# Fitting an Antibody Fv to Bacterial Acyl Carrier Protein

The surface covered by this antibody Fv is an acidic patch on a bacterial acyl carrier protein. It runs from a helix through a long loop, where aspartates and a glutamate lie among uncharged side chains.

Target sequence: MSQSAVYAKLTDVLRDVFDDDELVATPQLTAADVDGWDSLSHIRLVLSVERAFGIKLAAADISGLKNVGEFADLISKRHAA

Starting binder: VH: QVQLQESGPGLVKPSETLSLTCTVSGFTGSHYIDHWVRQAPGKGLEWLGVIYSSGTKEYNTPFTSRLTISVDTSKNQFSLKLSSVTAADTAVYYCARYEKGRGIHWGQGTLVTVSS VL: EIVLTQSPDFQSVTPKEKVTITCRASQSVSKYLHWYQQKPDQSPKLLIKHASTLVSGIPSRFSGSGSGTDFTLTINSLEAEDAATYYCQQNLGGLRTFGQGTKLEIK

This is the structural model for those sequences.
Amino acid sequence: MSQSAVYAKLTDVLRDVFDDDELVATPQLTAADVDGWDSLSHIRLVLSVERAFGIKLAAADISGLKNVGEFADLISKRHAA
Amino acid sequence: QVQLQESGPGLVKPSETLSLTCTVSGFTGSHYIDHWVRQAPGKGLEWLGVIYSSGTKEYNTPFTSRLTISVDTSKNQFSLKLSSVTAADTAVYYCARYEKGRGIHWGQGTLVTVSS
Amino acid sequence: EIVLTQSPDFQSVTPKEKVTITCRASQSVSKYLHWYQQKPDQSPKLLIKHASTLVSGIPSRFSGSGSGTDFTLTINSLEAEDAATYYCQQNLGGLRTFGQGTKLEIK
Repeated sequence: MSQSAVYAKLTDVLRDVFDDDELVATPQLTAADVDGWDSLSHIRLVLSVERAFGIKLAAADISGLKNVGEFADLISKRHAA
Repeated sequence: QVQLQESGPGLVKPSETLSLTCTVSGFTGSHYIDHWVRQAPGKGLEWLGVIYSSGTKEYNTPFTSRLTISVDTSKNQFSLKLSSVTAADTAVYYCARYEKGRGIHWGQGTLVTVSS
Repeated sequence: EIVLTQSPDFQSVTPKEKVTITCRASQSVSKYLHWYQQKPDQSPKLLIKHASTLVSGIPSRFSGSGSGTDFTLTINSLEAEDAATYYCQQNLGGLRTFGQGTKLEIK
């Protein structure tokens, strides 16, 4: 899966989870940029990403992520495995 | 009720820096995405970049080396600086603010002419 | 970069007629295609978001359709005030781009 395809699908997931038409998944995007990103919506995002990409994500994998770029890299790594 | 107004010099000399400020009145939330868009005379709309209220920025690719967008949340303002301007940068410059649940609101636009 | 190509560039139209404007994307933008109206000396006005969702306050004679690469804006019964330039805009691929515009004039 190309990086552009990962970001496009992640944009869909983010917009759906956060109900925000203008979000665009970019390497620089952070939780602070997103209205309503709290611990509950974080869990919903992880589950939605797992379903959309057909992957599994451990809590340890997620807790250290600083931005969407790192999330996309993790998704790419898990999807290739 | 949200109103946006662009301000800054209408004339800029070639090779200098174009600088604009957008002032927002009627502010209602802490999460927003602020846009700069321009339109050369007789031409179409061109997206320049965005800044999130948190400070995260995304610039249109041709402008990444010349463009700086910043936000001052305490003054409810955001700004544009475009360095090394030429006549090709003559345009009407628009600011806009997007807020989830409220949509996008546009300023009136301001003409900036790049000329000796 | 995602290039949006509108058709036609210009159309002269009669009131009450149905008008169709198309937008083709160089690669898929899913449903994330929006339509703006711009009258002379005015800022852009959002009409349609997400290909087909009419923005609150926009007359129901405006509608949008499509997904992926091919999109259409329709004005079902043109009114004189609909004379304007129309732009499609996408916001999927990390960058936002506009089509070149379609100018509608009244005959």

Residues are numbered sequentially along each chain, without an antibody numbering scheme. All structures and binding effects described here are computed, and none comes from a laboratory measurement. The starting binder serves as the first running best.

## 1. Light-chain G94I

Light-chain G94, in CDR-L3, only grazes target V24 and T26. The G94I variant is predicted to bind more tightly than the running best. Isoleucine rests against target T26, and light-chain N91 gains a hydrogen bond to the target D21 backbone. The branched side chain probably fills space that glycine leaves empty. The swap is carried forward.

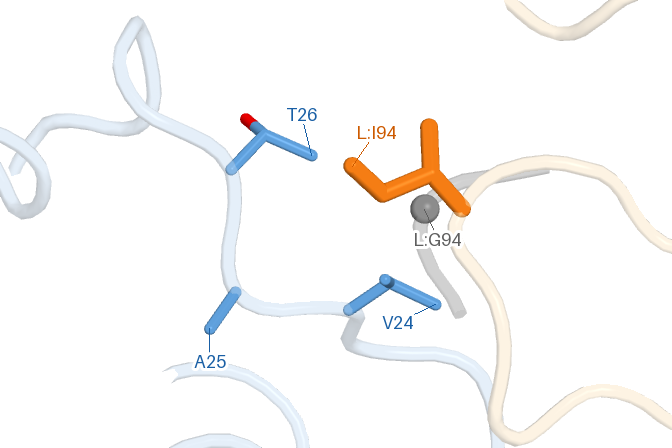
Light-chain G94I near target V24, A25 and T26, with the old side chain gray, the new one orange and target residues blue. Throughout, dashed lines are the polar contacts of just the one model drawn; the text follows the consensus of the predictions, so the two can differ.

## 2. Light-chain R96Y

Light-chain R96, also in CDR-L3, forms a salt bridge with target E22 and hydrogen-bonds to its backbone. R96Y appears highly detrimental to predicted binding. Tyrosine hydrogen-bonds to target E22 and touches V24, but the salt bridge disappears. A rigid, neutral ring seems a poor substitute for a flexible cation beside this carboxylate.

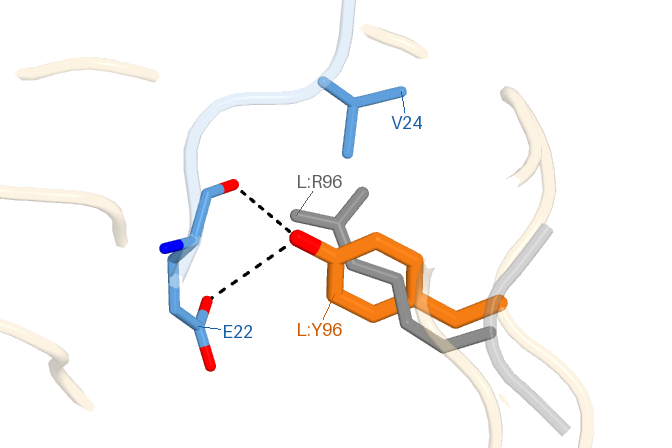
Light-chain R96Y beside target E22 and V24.

## 3. Heavy-chain Y52P/light-chain R96Y

This variant repeats light-chain R96Y and puts proline at heavy-chain Y52, a CDR-H2 residue lying against target L29 and D33. Carrying both swaps, the binder forms a much weaker modelled interaction than the running best. Proline makes no lasting contact, and heavy-chain T56 releases target D33. Since R96Y is already costly alone, proline's share is unclear.

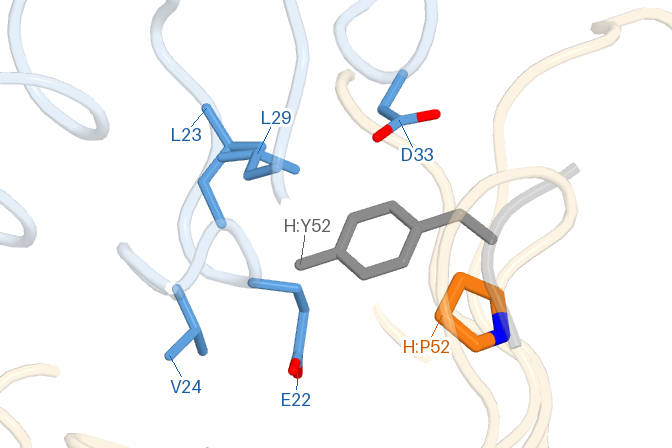
Heavy-chain Y52P with target E22, L29 and D33.

## 4. Heavy-chain H31A

Heavy-chain H31, in CDR-H1, leans on target D35. Once H31A is in the sequence, affinity is expected to be lower. Alanine still reaches the same aspartate, so the contacts alone do not explain the loss. Histidine may simply cover it more fully.

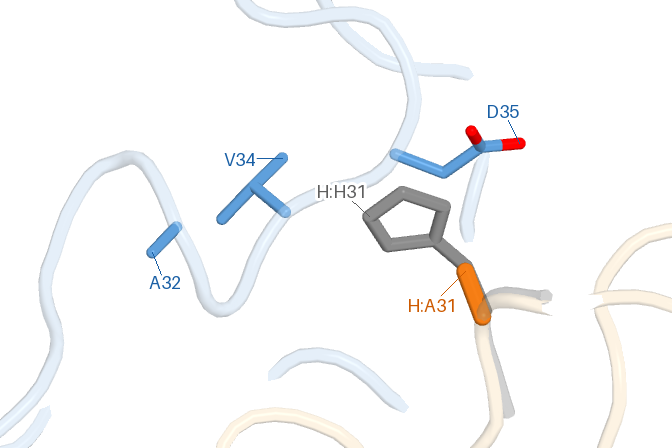
Heavy-chain H31A near target A32, V34 and D35.

## 5. Heavy-chain S54H

Heavy-chain S54, in CDR-H2, sits against target A32 and hydrogen-bonds to target D33. In the prediction, S54H makes for a far worse binder. Histidine touches that aspartate without the hydrogen bond, heavy-chain T56 loses its own bond there, and heavy-chain Y52 leaves target L29 and D33. The ring probably crowds a site suited to a small hydroxyl, and new contacts elsewhere do not compensate.

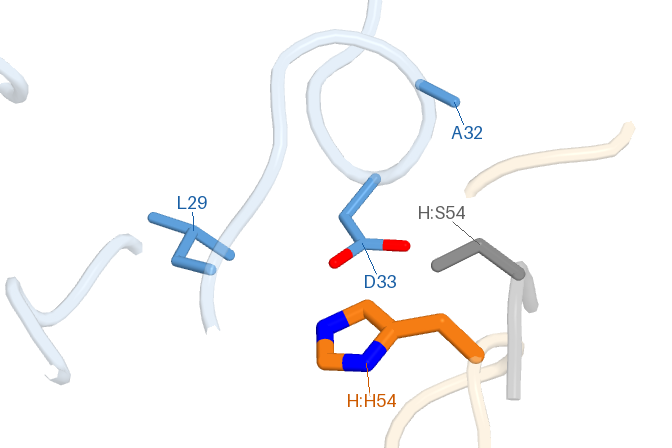
Heavy-chain S54H beside target L29, A32 and D33.

## 6. Heavy-chain Y52F

Heavy-chain Y52F removes the hydroxyl from the ring that meets target L29 and D33. If tested, this variant is expected to come out behind the running best. Phenylalanine keeps those contacts, although heavy-chain E58 no longer rests on target T26. The hydroxyl may suit these polar surroundings, but no lost hydrogen bond accounts for the result.

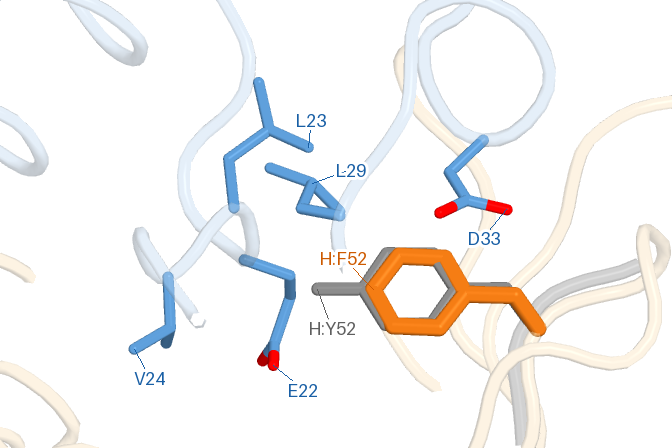
Heavy-chain Y52F among target E22, L29 and D33.

## 7. Heavy-chain Y52F/light-chain K49R

Heavy-chain Y52F now accompanies light-chain K49R, at a framework lysine that forms a salt bridge with target D21. This variant is predicted to bind less tightly than the running best. Arginine preserves the bridge, and phenylalanine preserves the ring contacts. The outcome resembles that of Y52F alone, suggesting that arginine offers no rescue.

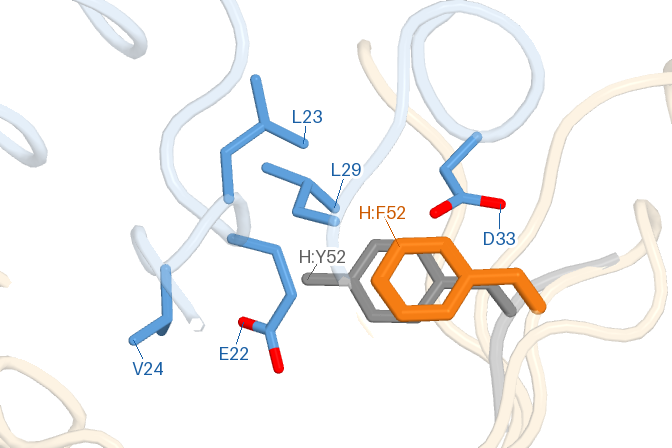
Heavy-chain Y52F in the paired variant, with target E22, L29 and D33.

## 8. Light-chain Y32R

Light-chain Y32, in CDR-L1, hydrogen-bonds to target D12 and lies along target R15. Y32R appears strongly detrimental to computed binding. Arginine forms a salt bridge with the aspartate but brings its charge close to target R15, and light-chain K49 loses its bridge to target D21. Repulsion is a likely cause, since even an acidic surface has positive spots.

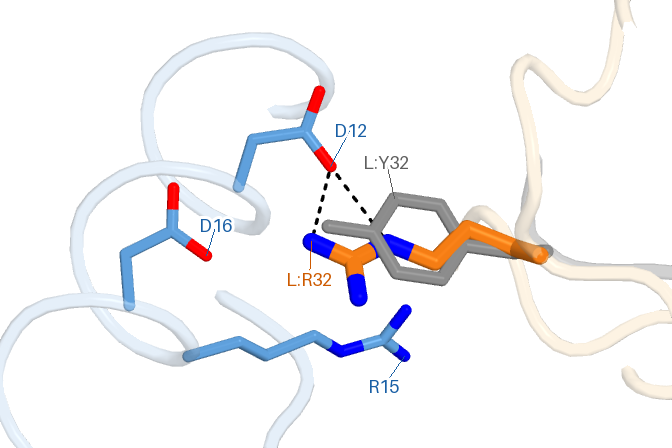
Light-chain Y32R facing target D12, R15 and D16.

## 9. Heavy-chain I33R

Heavy-chain I33, in CDR-H1, touches target E22 with a purely hydrocarbon side chain. Carrying I33R, the binder forms a stronger predicted interaction than the running best. Arginine makes salt bridges with target D20 and E22 and also contacts L23. It probably helps by supplying a countercharge to clustered carboxylates. The swap joins light-chain G94I in the running best.

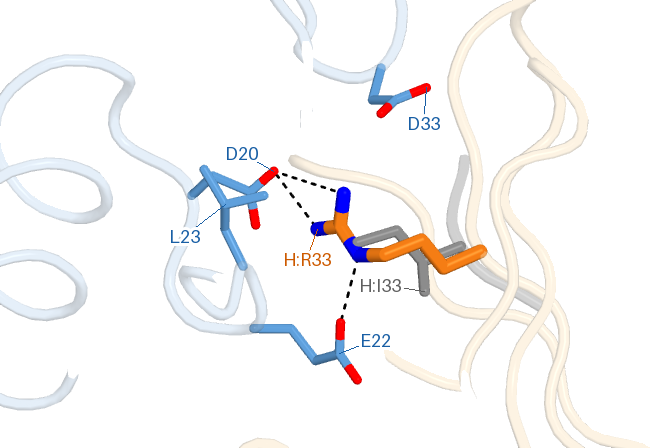
Heavy-chain I33R with target D20, E22, L23 and D33.

## 10. Light-chain N91R

Light-chain N91, in CDR-L3, hydrogen-bonds through its backbone to target R15. With N91R in the sequence, computed affinity is much lower. The backbone bond survives and arginine adds a salt bridge to target E22, so the local contacts do not explain the drop. Heavy-chain R33 and light-chain R96 already engage that glutamate, and another arginine may overcrowd the site.

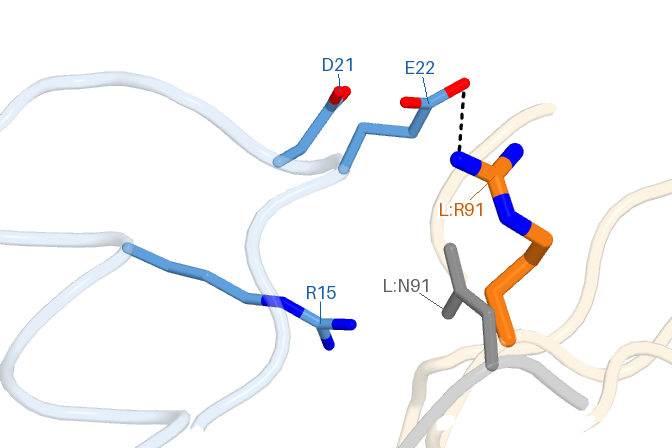
Light-chain N91R near target R15, D21 and E22.

## 11. Heavy-chain R33I/light-chain R96L

Heavy-chain R33 and light-chain R96 both pair with target E22, and the former also pairs with target D20. Together, R33I/R96L makes for a worse binder in the model. Isoleucine merely touches the glutamate, while leucine finds no stable partner. The missing salt bridges are the likely cause, though this variant cannot apportion the loss.

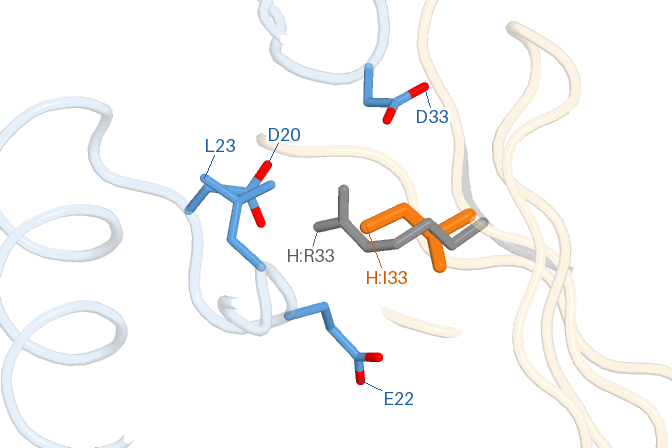
Heavy-chain R33I beside target D20, E22, L23 and D33.

## 12. Heavy-chain E58Y/light-chain G93L

Heavy-chain E58, in CDR-H2, hydrogen-bonds to target T26 and Q28, while light-chain G93, in CDR-L3, brushes target V24. In a test, E58Y/G93L would be expected to finish ahead of the running best. Tyrosine lies against target T26 and hydrogen-bonds to it, whereas leucine remains peripheral. Removing a negative charge near an acidic target may help, but neither swap is tried alone. Both are carried forward.

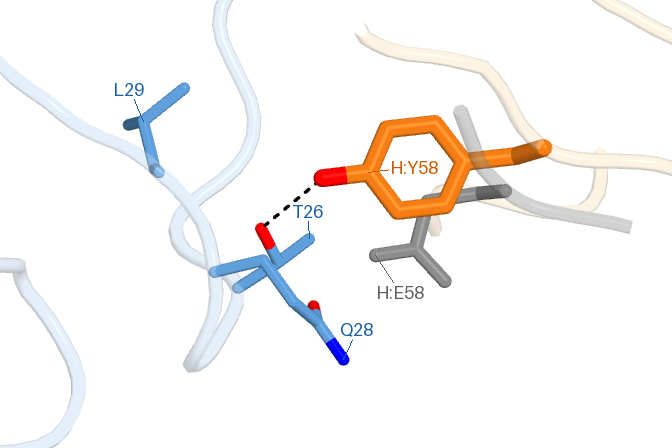
Heavy-chain E58Y near target T26, Q28 and L29.

## 13. Light-chain I94G

Light-chain I94 now nestles against target V24 and T26, and I94G restores the original glycine. This variant is predicted to bind less tightly than the running best. Glycine holds no steady contact, and heavy-chain R33 loses its bond to the target D33 backbone. Isoleucine's bulk apparently remains useful in the altered interface.

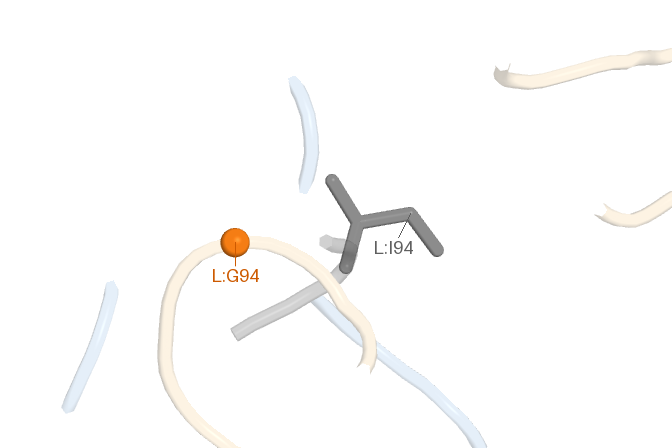
Light-chain I94G, with the old binder laid onto the new pose and no target residue close enough to draw.

## 14. Heavy-chain K100R

Heavy-chain K100, in CDR-H3, hydrogen-bonds to the backbones of target F18 and D35 and touches target D19. K100R appears inconsequential for predicted binding. Arginine keeps the bond to target F18 and trades the other for a salt bridge with D35. Either long cation seems adequate, and the running best retains lysine.

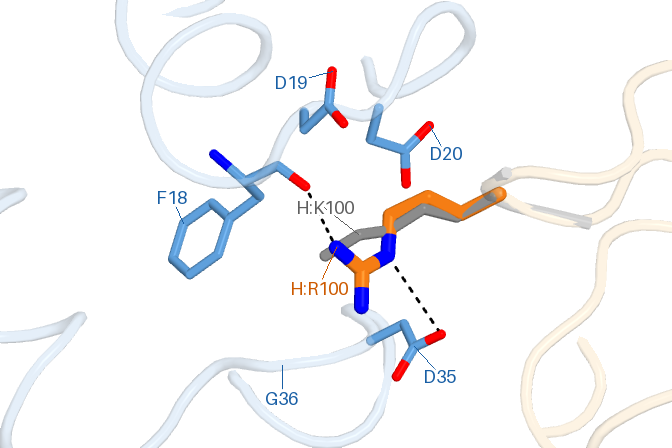
Heavy-chain K100R among target F18, D19, D20 and D35.

## 15. Heavy-chain R33L

Heavy-chain R33 bridges target D20 and E22 and reaches the target D33 backbone. Carrying R33L, the binder forms a weaker computed interaction than the running best. Leucine only rests against the glutamate, and heavy-chain Y98 loses its hydrogen bond to target D20. As with isoleucine, hydrocarbon bulk seems unable to replace the charge.

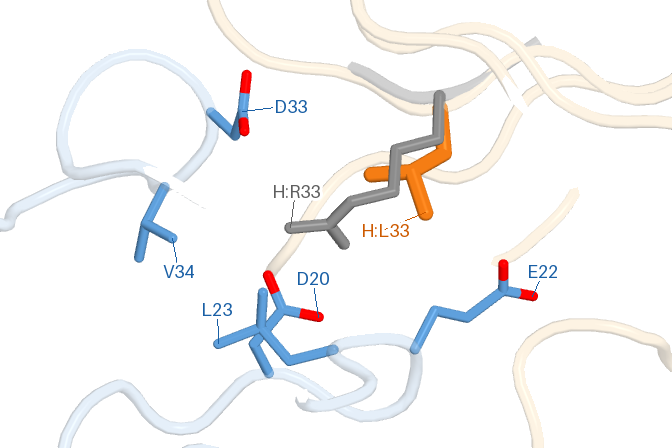
Heavy-chain R33L with target D20, E22, L23 and D33.

## 16. Heavy-chain S54E/light-chain I94V

Heavy-chain S54 hydrogen-bonds to target D33, and light-chain I94 covers target V24 and T26. Once S54E/I94V is in place, affinity is predicted to be lower. Valine keeps isoleucine's contacts, but glutamate sets a negative charge beside target D33, and heavy-chain R33 loses its bridge to target E22. Repulsion is plausible, although the smaller valine may contribute too.

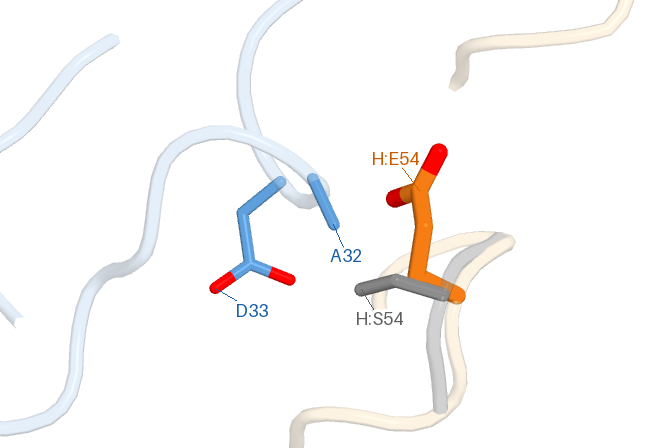
Heavy-chain S54E beside target A32 and D33.

## 17. Heavy-chain Y58L

Heavy-chain Y58 both presses against target T26 and hydrogen-bonds to it. Y58L is predicted to make a far worse binder. Leucine scarcely reaches the threonine, and heavy-chain R33 and light-chain H50 lose bonds to the target backbone. Glutamate and tyrosine both offer a hydrogen bond here, so reach and a polar tip probably matter.

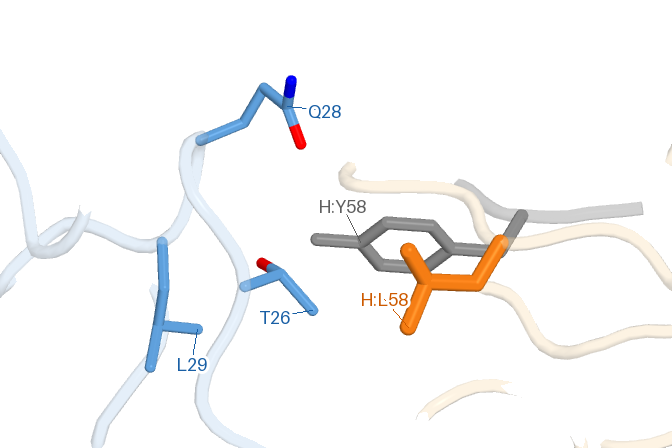
Heavy-chain Y58L near target T26, Q28 and L29.

## The resulting design

The best design overall is variant 12, which carries heavy-chain I33R/E58Y and light-chain G93L/G94I. It is predicted to bind far better than the starting binder, and its interface is modelled with confidence.

Final sequence: VH: QVQLQESGPGLVKPSETLSLTCTVSGFTGSHYRDHWVRQAPGKGLEWLGVIYSSGTKYYNTPFTSRLTISVDTSKNQFSLKLSSVTAADTAVYYCARYEKGRGIHWGQGTLVTVSS VL: EIVLTQSPDFQSVTPKEKVTITCRASQSVSKYLHWYQQKPDQSPKLLIKHASTLVSGIPSRFSGSGSGTDFTLTINSLEAEDAATYYCQQNLLILRTFGQGTKLEIK

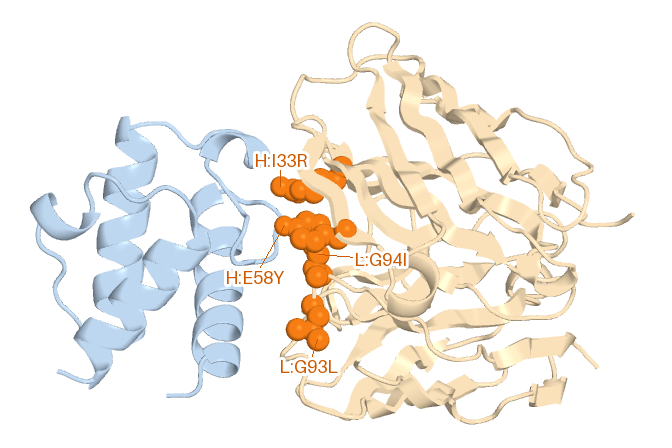
The whole final complex, with the target pale blue, the binder pale orange and side chains that differ from the start as orange spheres.

## What this target wants from a binder

The predictions favor well-placed positive charge at the acidic loop: arginine at heavy-chain 33 for target D20 and E22, and at light-chain 96 for target E22. Either lysine or arginine serves at heavy-chain 100.

Around those charges, they favor a close fit. Target V24 and T26 suit isoleucine at light-chain 94. Target T26 also suits a long hydrogen-bonding side chain at heavy-chain 58, where tyrosine does best in combination with light-chain L93. Near target D33 and D35, the preferred residues are a small serine at heavy-chain 54, tyrosine at heavy-chain 52 and histidine at heavy-chain 31. The target helix is better met by tyrosine than by arginine at light-chain 32.

The predictions disfavor neutral replacements for the central arginines, bulky or acidic residues at heavy-chain 54, and leucine at heavy-chain 58. They also disfavor extra arginines at light-chain 32 and 91, near target R15, where a new salt bridge comes with much weaker computed binding.